The target is a DUF86 domain-containing protein from Methanomicrobiales.

Target sequence: MKKDSLYLSHIYEESEFILETIDSMTRSKFLESRIIQKAVIQSLGVIGEAAKQISPDFREAHPYIDWKGMSGLRDRLIHGYFVINLSQVWEVISDDIPLLHDQLYKILKE

Starting nanobody, numbered sequentially along the chain: QVQLQESGGGLVQAGGSLRLSCAASGNFSSIDNGGWYRQAPGKERELVAGINSDGSTKYADSVKGRFTISRDNAKNTVYLQMNSLKPEDTAVYYCAVVVNDRRRYFGYDDYWGQGTQVTVSS

Folding the sequences together gives this model.
């Protein structure tokens, strides 16, 4: 669906921005870098919002992508119900975002 | 499935103290962060205190210096020590935690307790 392709591109672009932003960065450097933290958190918010817009049919066809995890993270980071855990943010951007980026590249290349 | 067991609420006179406990049990690796929230009648739920896995904390301005949040990772328990209690602290207090579930990537889930009443009489 045309809307799914748009949102997938948004997720891909934001994930690429995150990877470029933290390239060669250590966890310690990230935890002390407030500007980088805010930029990454904003991008994760965009990713989670876009994930909410993906159609149910597309989600069912791609169950290996954690659509609920992306939207849940955005809710926690943006709504302010929870204290932001920067160590959790670091684990997501260093471990999960590279996998998501690769999965989306393959989908969008098709 | 994760369950939260809240305890320590009740009735106390102004100036008194209470200690709230929130024990998490179930199928998860660790608590990433936890917090205590409160809701008085006719008001929105607000953060009272939060604590992250690295030990960093955050407090509402109205409770700074009187309340202390802490955690015991071995017991998967988050505590709220409430001192110098005021009638304005009267509310239902809710524990909330975000757990790490490494069975999937983005494996962080939030859970909420059922609430415990704290009533501070003058």
């Amino acid at each position: 669906m045309k809307k799914d392709s748009l949102y997938l591109s948004h997720i891909y672009e934001e994930s690429e921005f995150i990877l470029e932003t933290i390239d060669s960065m250590t966890r310690s450097k990230f935890l002390e870098s407030r500007i980088i933290q805010k930029a990454v958190i904003q991008s994760l918010g965009v990713i989670g919002e876009a994930a909410k817009q993906i159609s149910p049919d597309f989600r069912e066809a791609h169950p290996y992508i954690d659509w609920k995890g992306m939207s849940g993270l955005r809710d926690r980071l943006i709504h302010g119900y929870f204290v932001i855990n920067l160590s959790q943010v670091w684990e997501v951007i260093s471990d999960d975002i590279p996998l998501l980026h690769d999965q989306l590249y393959k989908i969008l290349k098709e | 499935q994760v369950q939260l067991q809240e305890s320590g609420g009740g009735l106390v006179q102004a100036g008194g103290s209470l200690r709230l406990s929130c024990a998490a049990s179930g199928n998860f690796s660790s608590i990433d962060n936890g917090g205590w929230y409160r809701q008085a009648p006719g008001k929105e739920r607000e953060l009272v205190a939060g604590i992250n896995s690295d030990g960093s904390t955050k407090y509402a301005d109205s409770v700074k210096g009187r309340f202390t949040i802490s955690r015991d990772n071995a017991k998967n328990t988050v505590y709220l020590q409430m001192n110098s209690l005021k009638p304005e602290d009267t509310a239902v207090y809710y524990c909330a935690v975000v757990v790490n579930d490494r069975r999937r990537y983005f494996g962080y889930d939030d859970y909420w307790g059922q609430g415990t009443q704290v009533t501070v009489s003058s």

All structures and outcomes here, whether gains, losses or ties, are computational predictions rather than measurements.

The first mutant changes the binder's CDR3 by Tyr105 to Asn and Asp110 to Gln. Tyr105 packs against the target's Asp66 and Asp96 and hydrogen-bonds to Gln103, while Asp110 forms a salt bridge with its Arg76 and rests on Phe82. The mutant ranks lower than the starting design, which remains the incumbent. No reliable pose emerges; losing either the packing or the charge could be responsible.

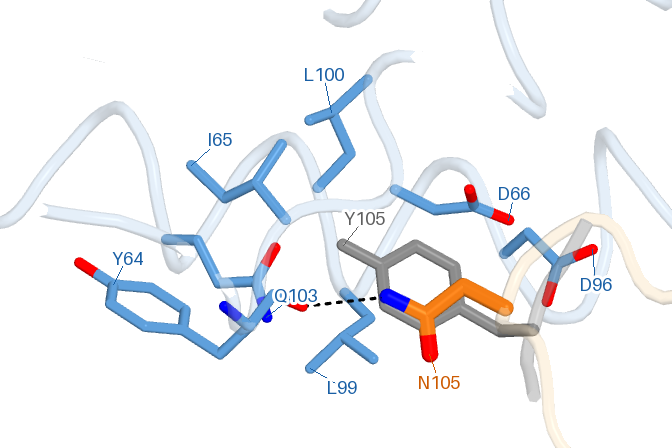
Tyr105 to Asn near target Asp66, Asp96 and Gln103, with the old side chain gray, the new one orange and target residues blue. Dashes in these pictures mark polar contacts in a single prediction; the text follows the consensus of the predictions, so the two can differ.

Next come Arg104 to Leu and Tyr108 to Trp, also in CDR3. Arg104 pairs with the target's Asp66. Tyr108 lies against target Gln88 and Val92 and hydrogen-bonds to Glu91 and, through its backbone, Arg76. The modelled interaction gets weaker and the placement becomes uncertain. Leucine cannot form a salt bridge, and tryptophan may fit the tyrosine's site poorly.

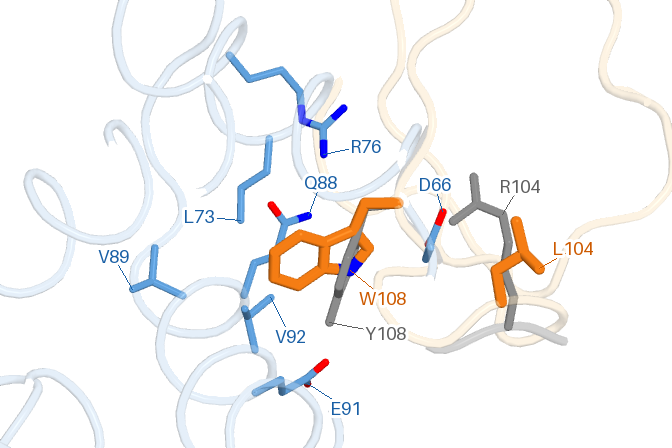
Arg104 to Leu and Tyr108 to Trp, with target Asp66, Arg76 and Glu91.

Ala96 to Leu enlarges a CDR3 residue touching the target's Phe82, and Tyr105 to Leu replaces the ring beside target Asp96. This pair comes out behind in the prediction. Without a dependable pose, crowding near Phe82 is only a guess.

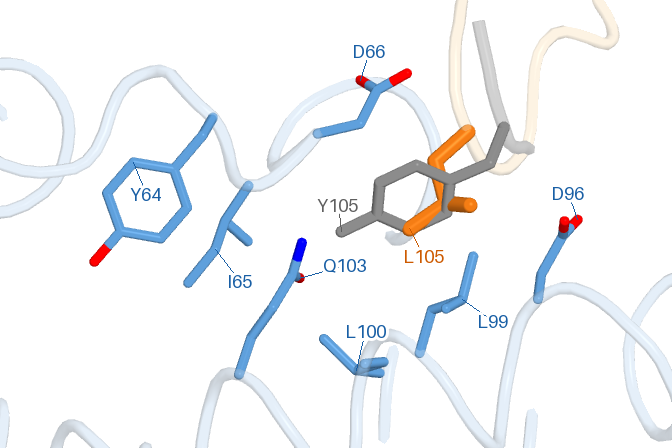
Tyr105 to Leu near target Asp66, Asp96 and Leu100.

Tyr105 to Glu and Tyr108 to Asn replace the rings lying on the target's Asp96 and Val92, respectively. The mutations are predicted to weaken binding, and the binder finds no convincing position. Nonpolar packing is presumably lost, and nearby target aspartates may repel the glutamate.

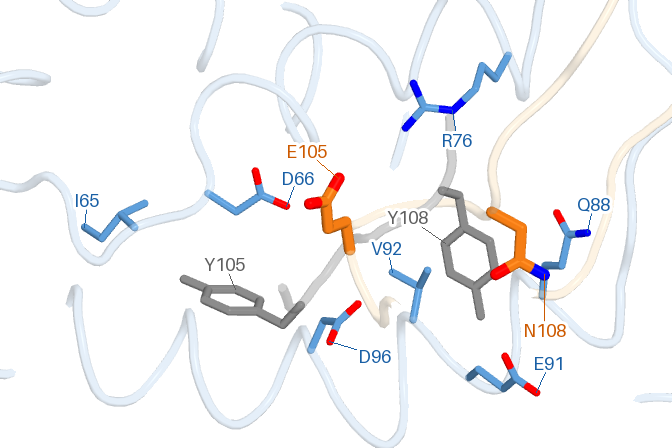
Tyr105 to Glu and Tyr108 to Asn, with target Asp66, Glu91 and Asp96.

Tyr105 to Glu is then combined with Phe106 to Leu. The binder's Phe106 nestles among target residues including Met70, Val92, Ile97 and Leu100, its backbone hydrogen-bonded to Asp96. The mutant ranks lower, again with no trustworthy pose. Leucine may underfill this hydrophobic pocket, but the glutamate could equally be at fault.

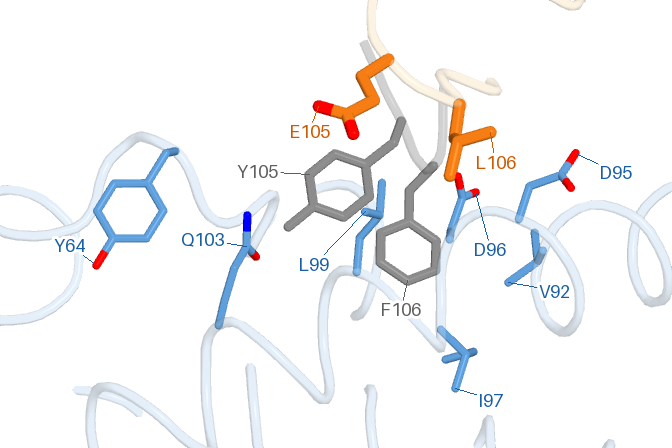
Phe106 to Leu and Tyr105 to Glu, overlaid on the earlier pose, near target Val92, Asp96 and Ile97.

Val98 to Ile alters a CDR3 residue packed against the target's Arg76 and Phe82, and Tyr105 to Met replaces the ring that reaches target Gln103. The modelled interaction gets stronger, making this the incumbent. Ile98 keeps valine's partners, while Met105 gives up the hydrogen bond and lies on target Asp96 and Leu100. Better nonpolar packing at either site could explain the gain.

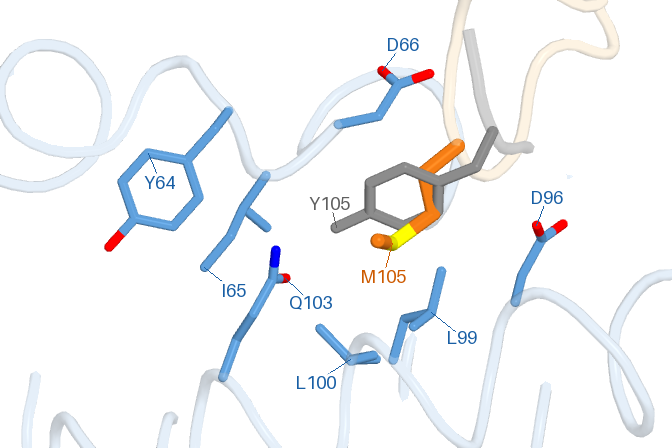
Tyr105 to Met near target Asp96, Leu99 and Leu100.

Asn33 to Gly removes a CDR1 side chain hydrogen-bonded to the backbone of the target's Val83, while Tyr108 to Asn removes the ring on target Gln88 and Val92. The mutant falls far behind in the prediction and cannot be placed with confidence. Two separate anchors have probably gone at once.

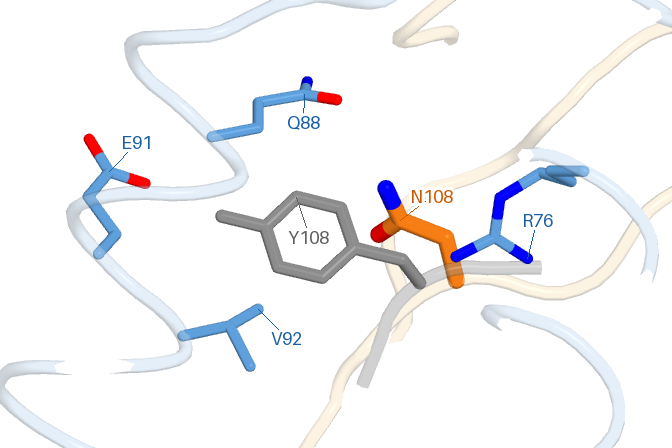
Tyr108 to Asn near target Arg76, Gln88, Glu91 and Val92.

Ser56 to Asp in CDR2 and Asn100 to Arg in CDR3 change residues with no steady hold on the target. The mutant ranks much higher and becomes the incumbent. Arg100 forms salt bridges with the target's Glu91 and Asp96, whereas Asp56 only grazes Val83. The binder's framework residues Tyr37 and Leu47 also gain packing on target Phe82, which Ile98 leaves. Charge pairing is the likeliest explanation, though neither mutation is tested alone.

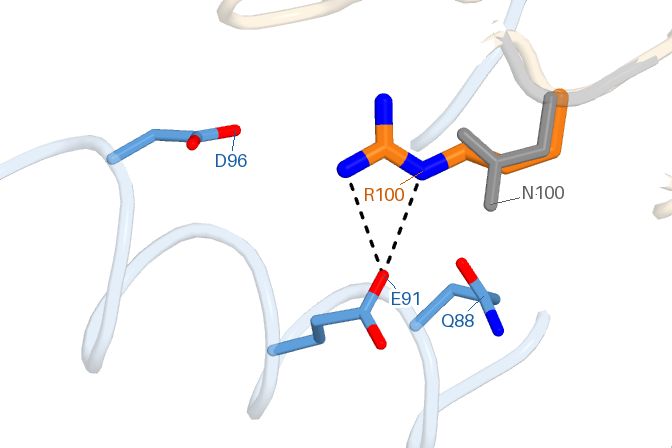
Asn100 to Arg with target Gln88, Glu91 and Asp96.

Asp32 to Ser shortens a CDR1 residue that hydrogen-bonds to the target's Asn85 and touches Gln88. Ile51 to Val trims a CDR2 residue that brushes target Phe82 and Val83. The pair is predicted to strengthen binding and is carried forward. Ser32 holds Asn85 through its backbone, Val51 stays peripheral, and the binder's Asp110 loses a hydrogen bond to target Tyr81. These contacts do not explain the gain.

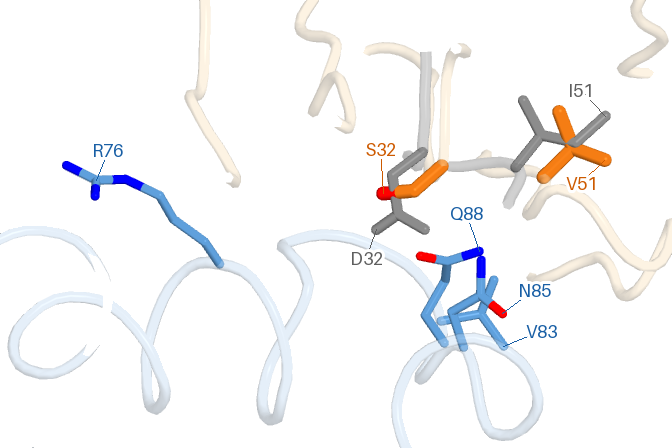
Asp32 to Ser and Ile51 to Val, with target Val83, Asn85 and Gln88.

Ser29 to Arg changes a CDR1 position clear of the target. Asn52 to Ser shortens a CDR2 residue that packs on target Val83 and Asn85 and hydrogen-bonds to the Ile84 backbone. The modelled interaction weakens. Arg29 finds no partner, and Ser52 keeps only Asn85, to which the binder's Asn33 gains a hydrogen bond. Serine seems too short to reach Ile84.

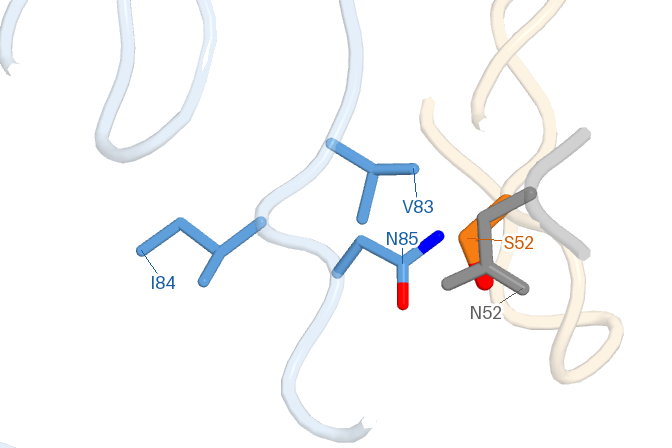
Asn52 to Ser beside target Val83, Ile84 and Asn85.

Asp54 to Ile replaces a CDR2 residue hydrogen-bonded to the target's Ser87, and Asp110 to Met replaces the partner of target Arg76. This mutant ranks far lower. Ile54 scarcely meets Ser87, Met110 packs on target Tyr81 and Phe82, and the binder's Asn33 releases Val83. Nonpolar contact apparently cannot repay the lost polar bonds.

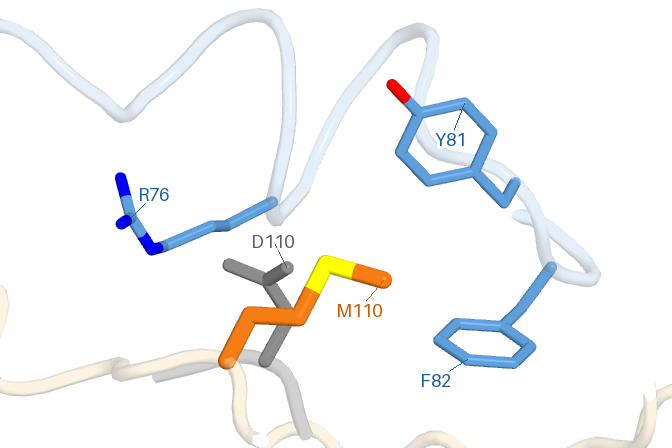
Asp110 to Met near target Arg76, Tyr81 and Phe82.

The next mutant carries Ile98 to Glu and Tyr108 to Phe. In the incumbent, Ile98 packs on the target's Arg76, Gly80 and Tyr81, and Tyr108 hydrogen-bonds to its Gln88. Predicted binding weakens sharply. Glu98 gains a salt bridge to Arg76 but loses the packing, Phe108 keeps most neighbors but not the Gln88 bond, and Asn33 again lets go of target Val83. The new charge pair probably cannot offset these losses.

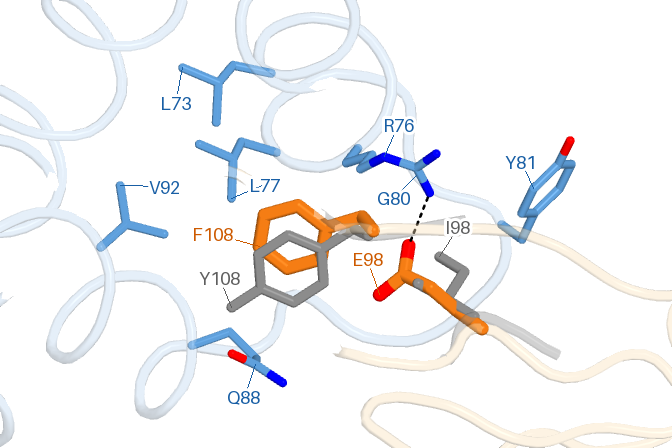
Ile98 to Glu and Tyr108 to Phe, with target Arg76, Tyr81 and Gln88.

Gly35 to Ala in CDR1 and Gly50 to Leu in CDR2 add side chains where the binder skims the target's Phe82 and, at position 50, Val83. The pair comes out far behind in the prediction. Neither new residue packs firmly, and the binder's Ser32, Asn33 and Leu47 lose contacts with target Asn85, Val83 and Phe82, respectively. The added bulk may keep this target loop from seating.

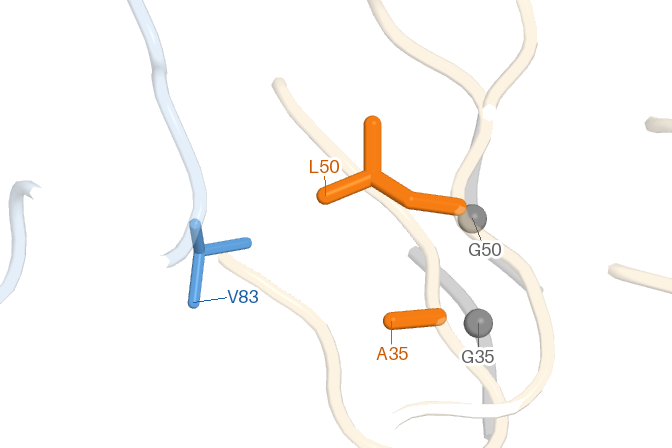
Gly35 to Ala and Gly50 to Leu near target Val83, with the old binder overlaid on the new pose.

Asp56 to Ser and Ile98 to Val restore starting residues, one at the fringe of the target's Val83, the other against its Arg76, Gly80 and Tyr81. The modelled interaction gets much weaker. Ser56 remains marginal, Val98 only brushes Arg76, and the binder's Asn33, Asp54 and Tyr108 lose hydrogen bonds, though others form. Isoleucine's extra carbon may brace the interface, but a role for Asp56 cannot be excluded.

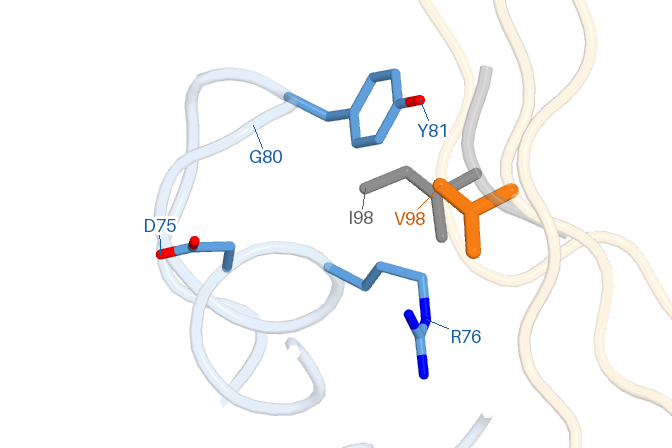
Ile98 to Val near target Arg76, Gly80 and Tyr81.

Gly34 to Ser in CDR1 and Asp109 to Glu in CDR3 alter residues that lightly touch the target's Phe82 and Arg76, respectively. The ranking is essentially unchanged, so the incumbent stays. Ser34 adds little, and Glu109 forms a salt bridge with target Lys68, perhaps too exposed to water to matter.

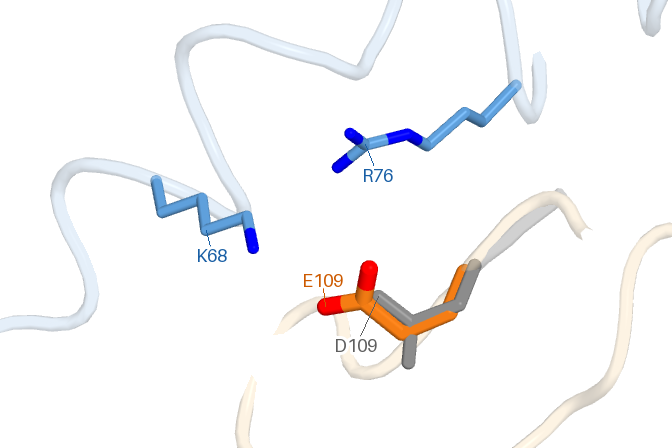
Asp109 to Glu with target Lys68 and Arg76.

Gly35 to Glu puts a charge next to the target's Phe82, and Asn52 to Gly removes the side chain bonded to its Ile84 backbone. The mutant ranks far lower. Glu35 packs on Phe82 and Gly52 hardly reaches target Asn85. The pose shifts, costing the binder's Ser32 and Asn33 their hydrogen bonds. Crowding and a missing anchor may both contribute.

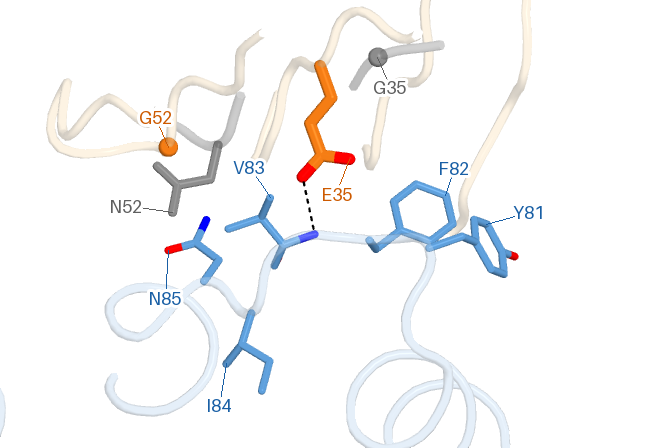
Gly35 to Glu and Asn52 to Gly, with target Phe82, Ile84 and Asn85.

The best design ranks far above the start and has a confidently predicted interface. It carries Asp32 to Ser, Ile51 to Val, Ser56 to Asp, Val98 to Ile, Asn100 to Arg and Tyr105 to Met.

Final sequence: QVQLQESGGGLVQAGGSLRLSCAASGNFSSISNGGWYRQAPGKERELVAGVNSDGDTKYADSVKGRFTISRDNAKNTVYLQMNSLKPEDTAVYYCAVIVRDRRRMFGYDDYWGQGTQVTVSS

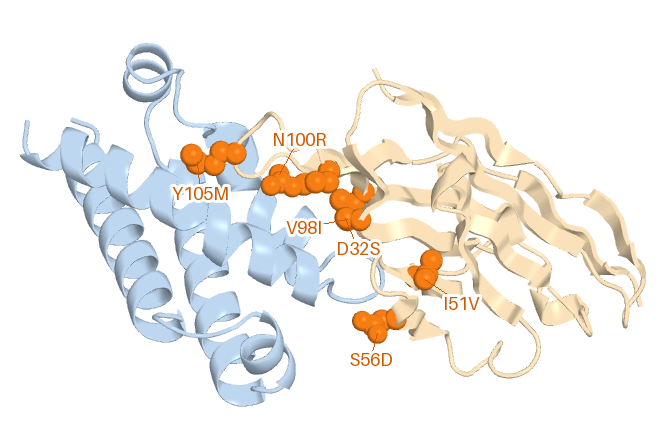
The final complex, with the target pale blue, the binder pale orange and the changed side chains as orange spheres.

Although paired mutations leave individual contributions uncertain, the predictions favor a CDR3 that combines packing with complementary charge. On the binder, Phe106 fills the hydrophobic pocket, flanked by a flexible, nonpolar Met105 and the ring and hydroxyl of Tyr108. Arg100 and Arg102 meet the target's Glu91, Arg100 also reaches its Asp96, and Arg104 pairs with its Asp66. The target's Arg76 is best served by an acid at binder position 110 and isoleucine at 98.

Along the target's Gly80 to Ser87 stretch, the predictions favor hydrogen bonds from binder Ser32, Asn33, Asn52, Ser53 and Asp54, with framework Tyr37, Leu47 and Trp112 cradling target Tyr81 and Phe82. They disfavor bulk at binder positions 35 and 50, shortening Asn52, and trading established packing or polar bonds for a new contact. Above all, they favor keeping the bond from binder Asn33 to the target's Val83 backbone, whose loss repeatedly accompanies the steepest falls.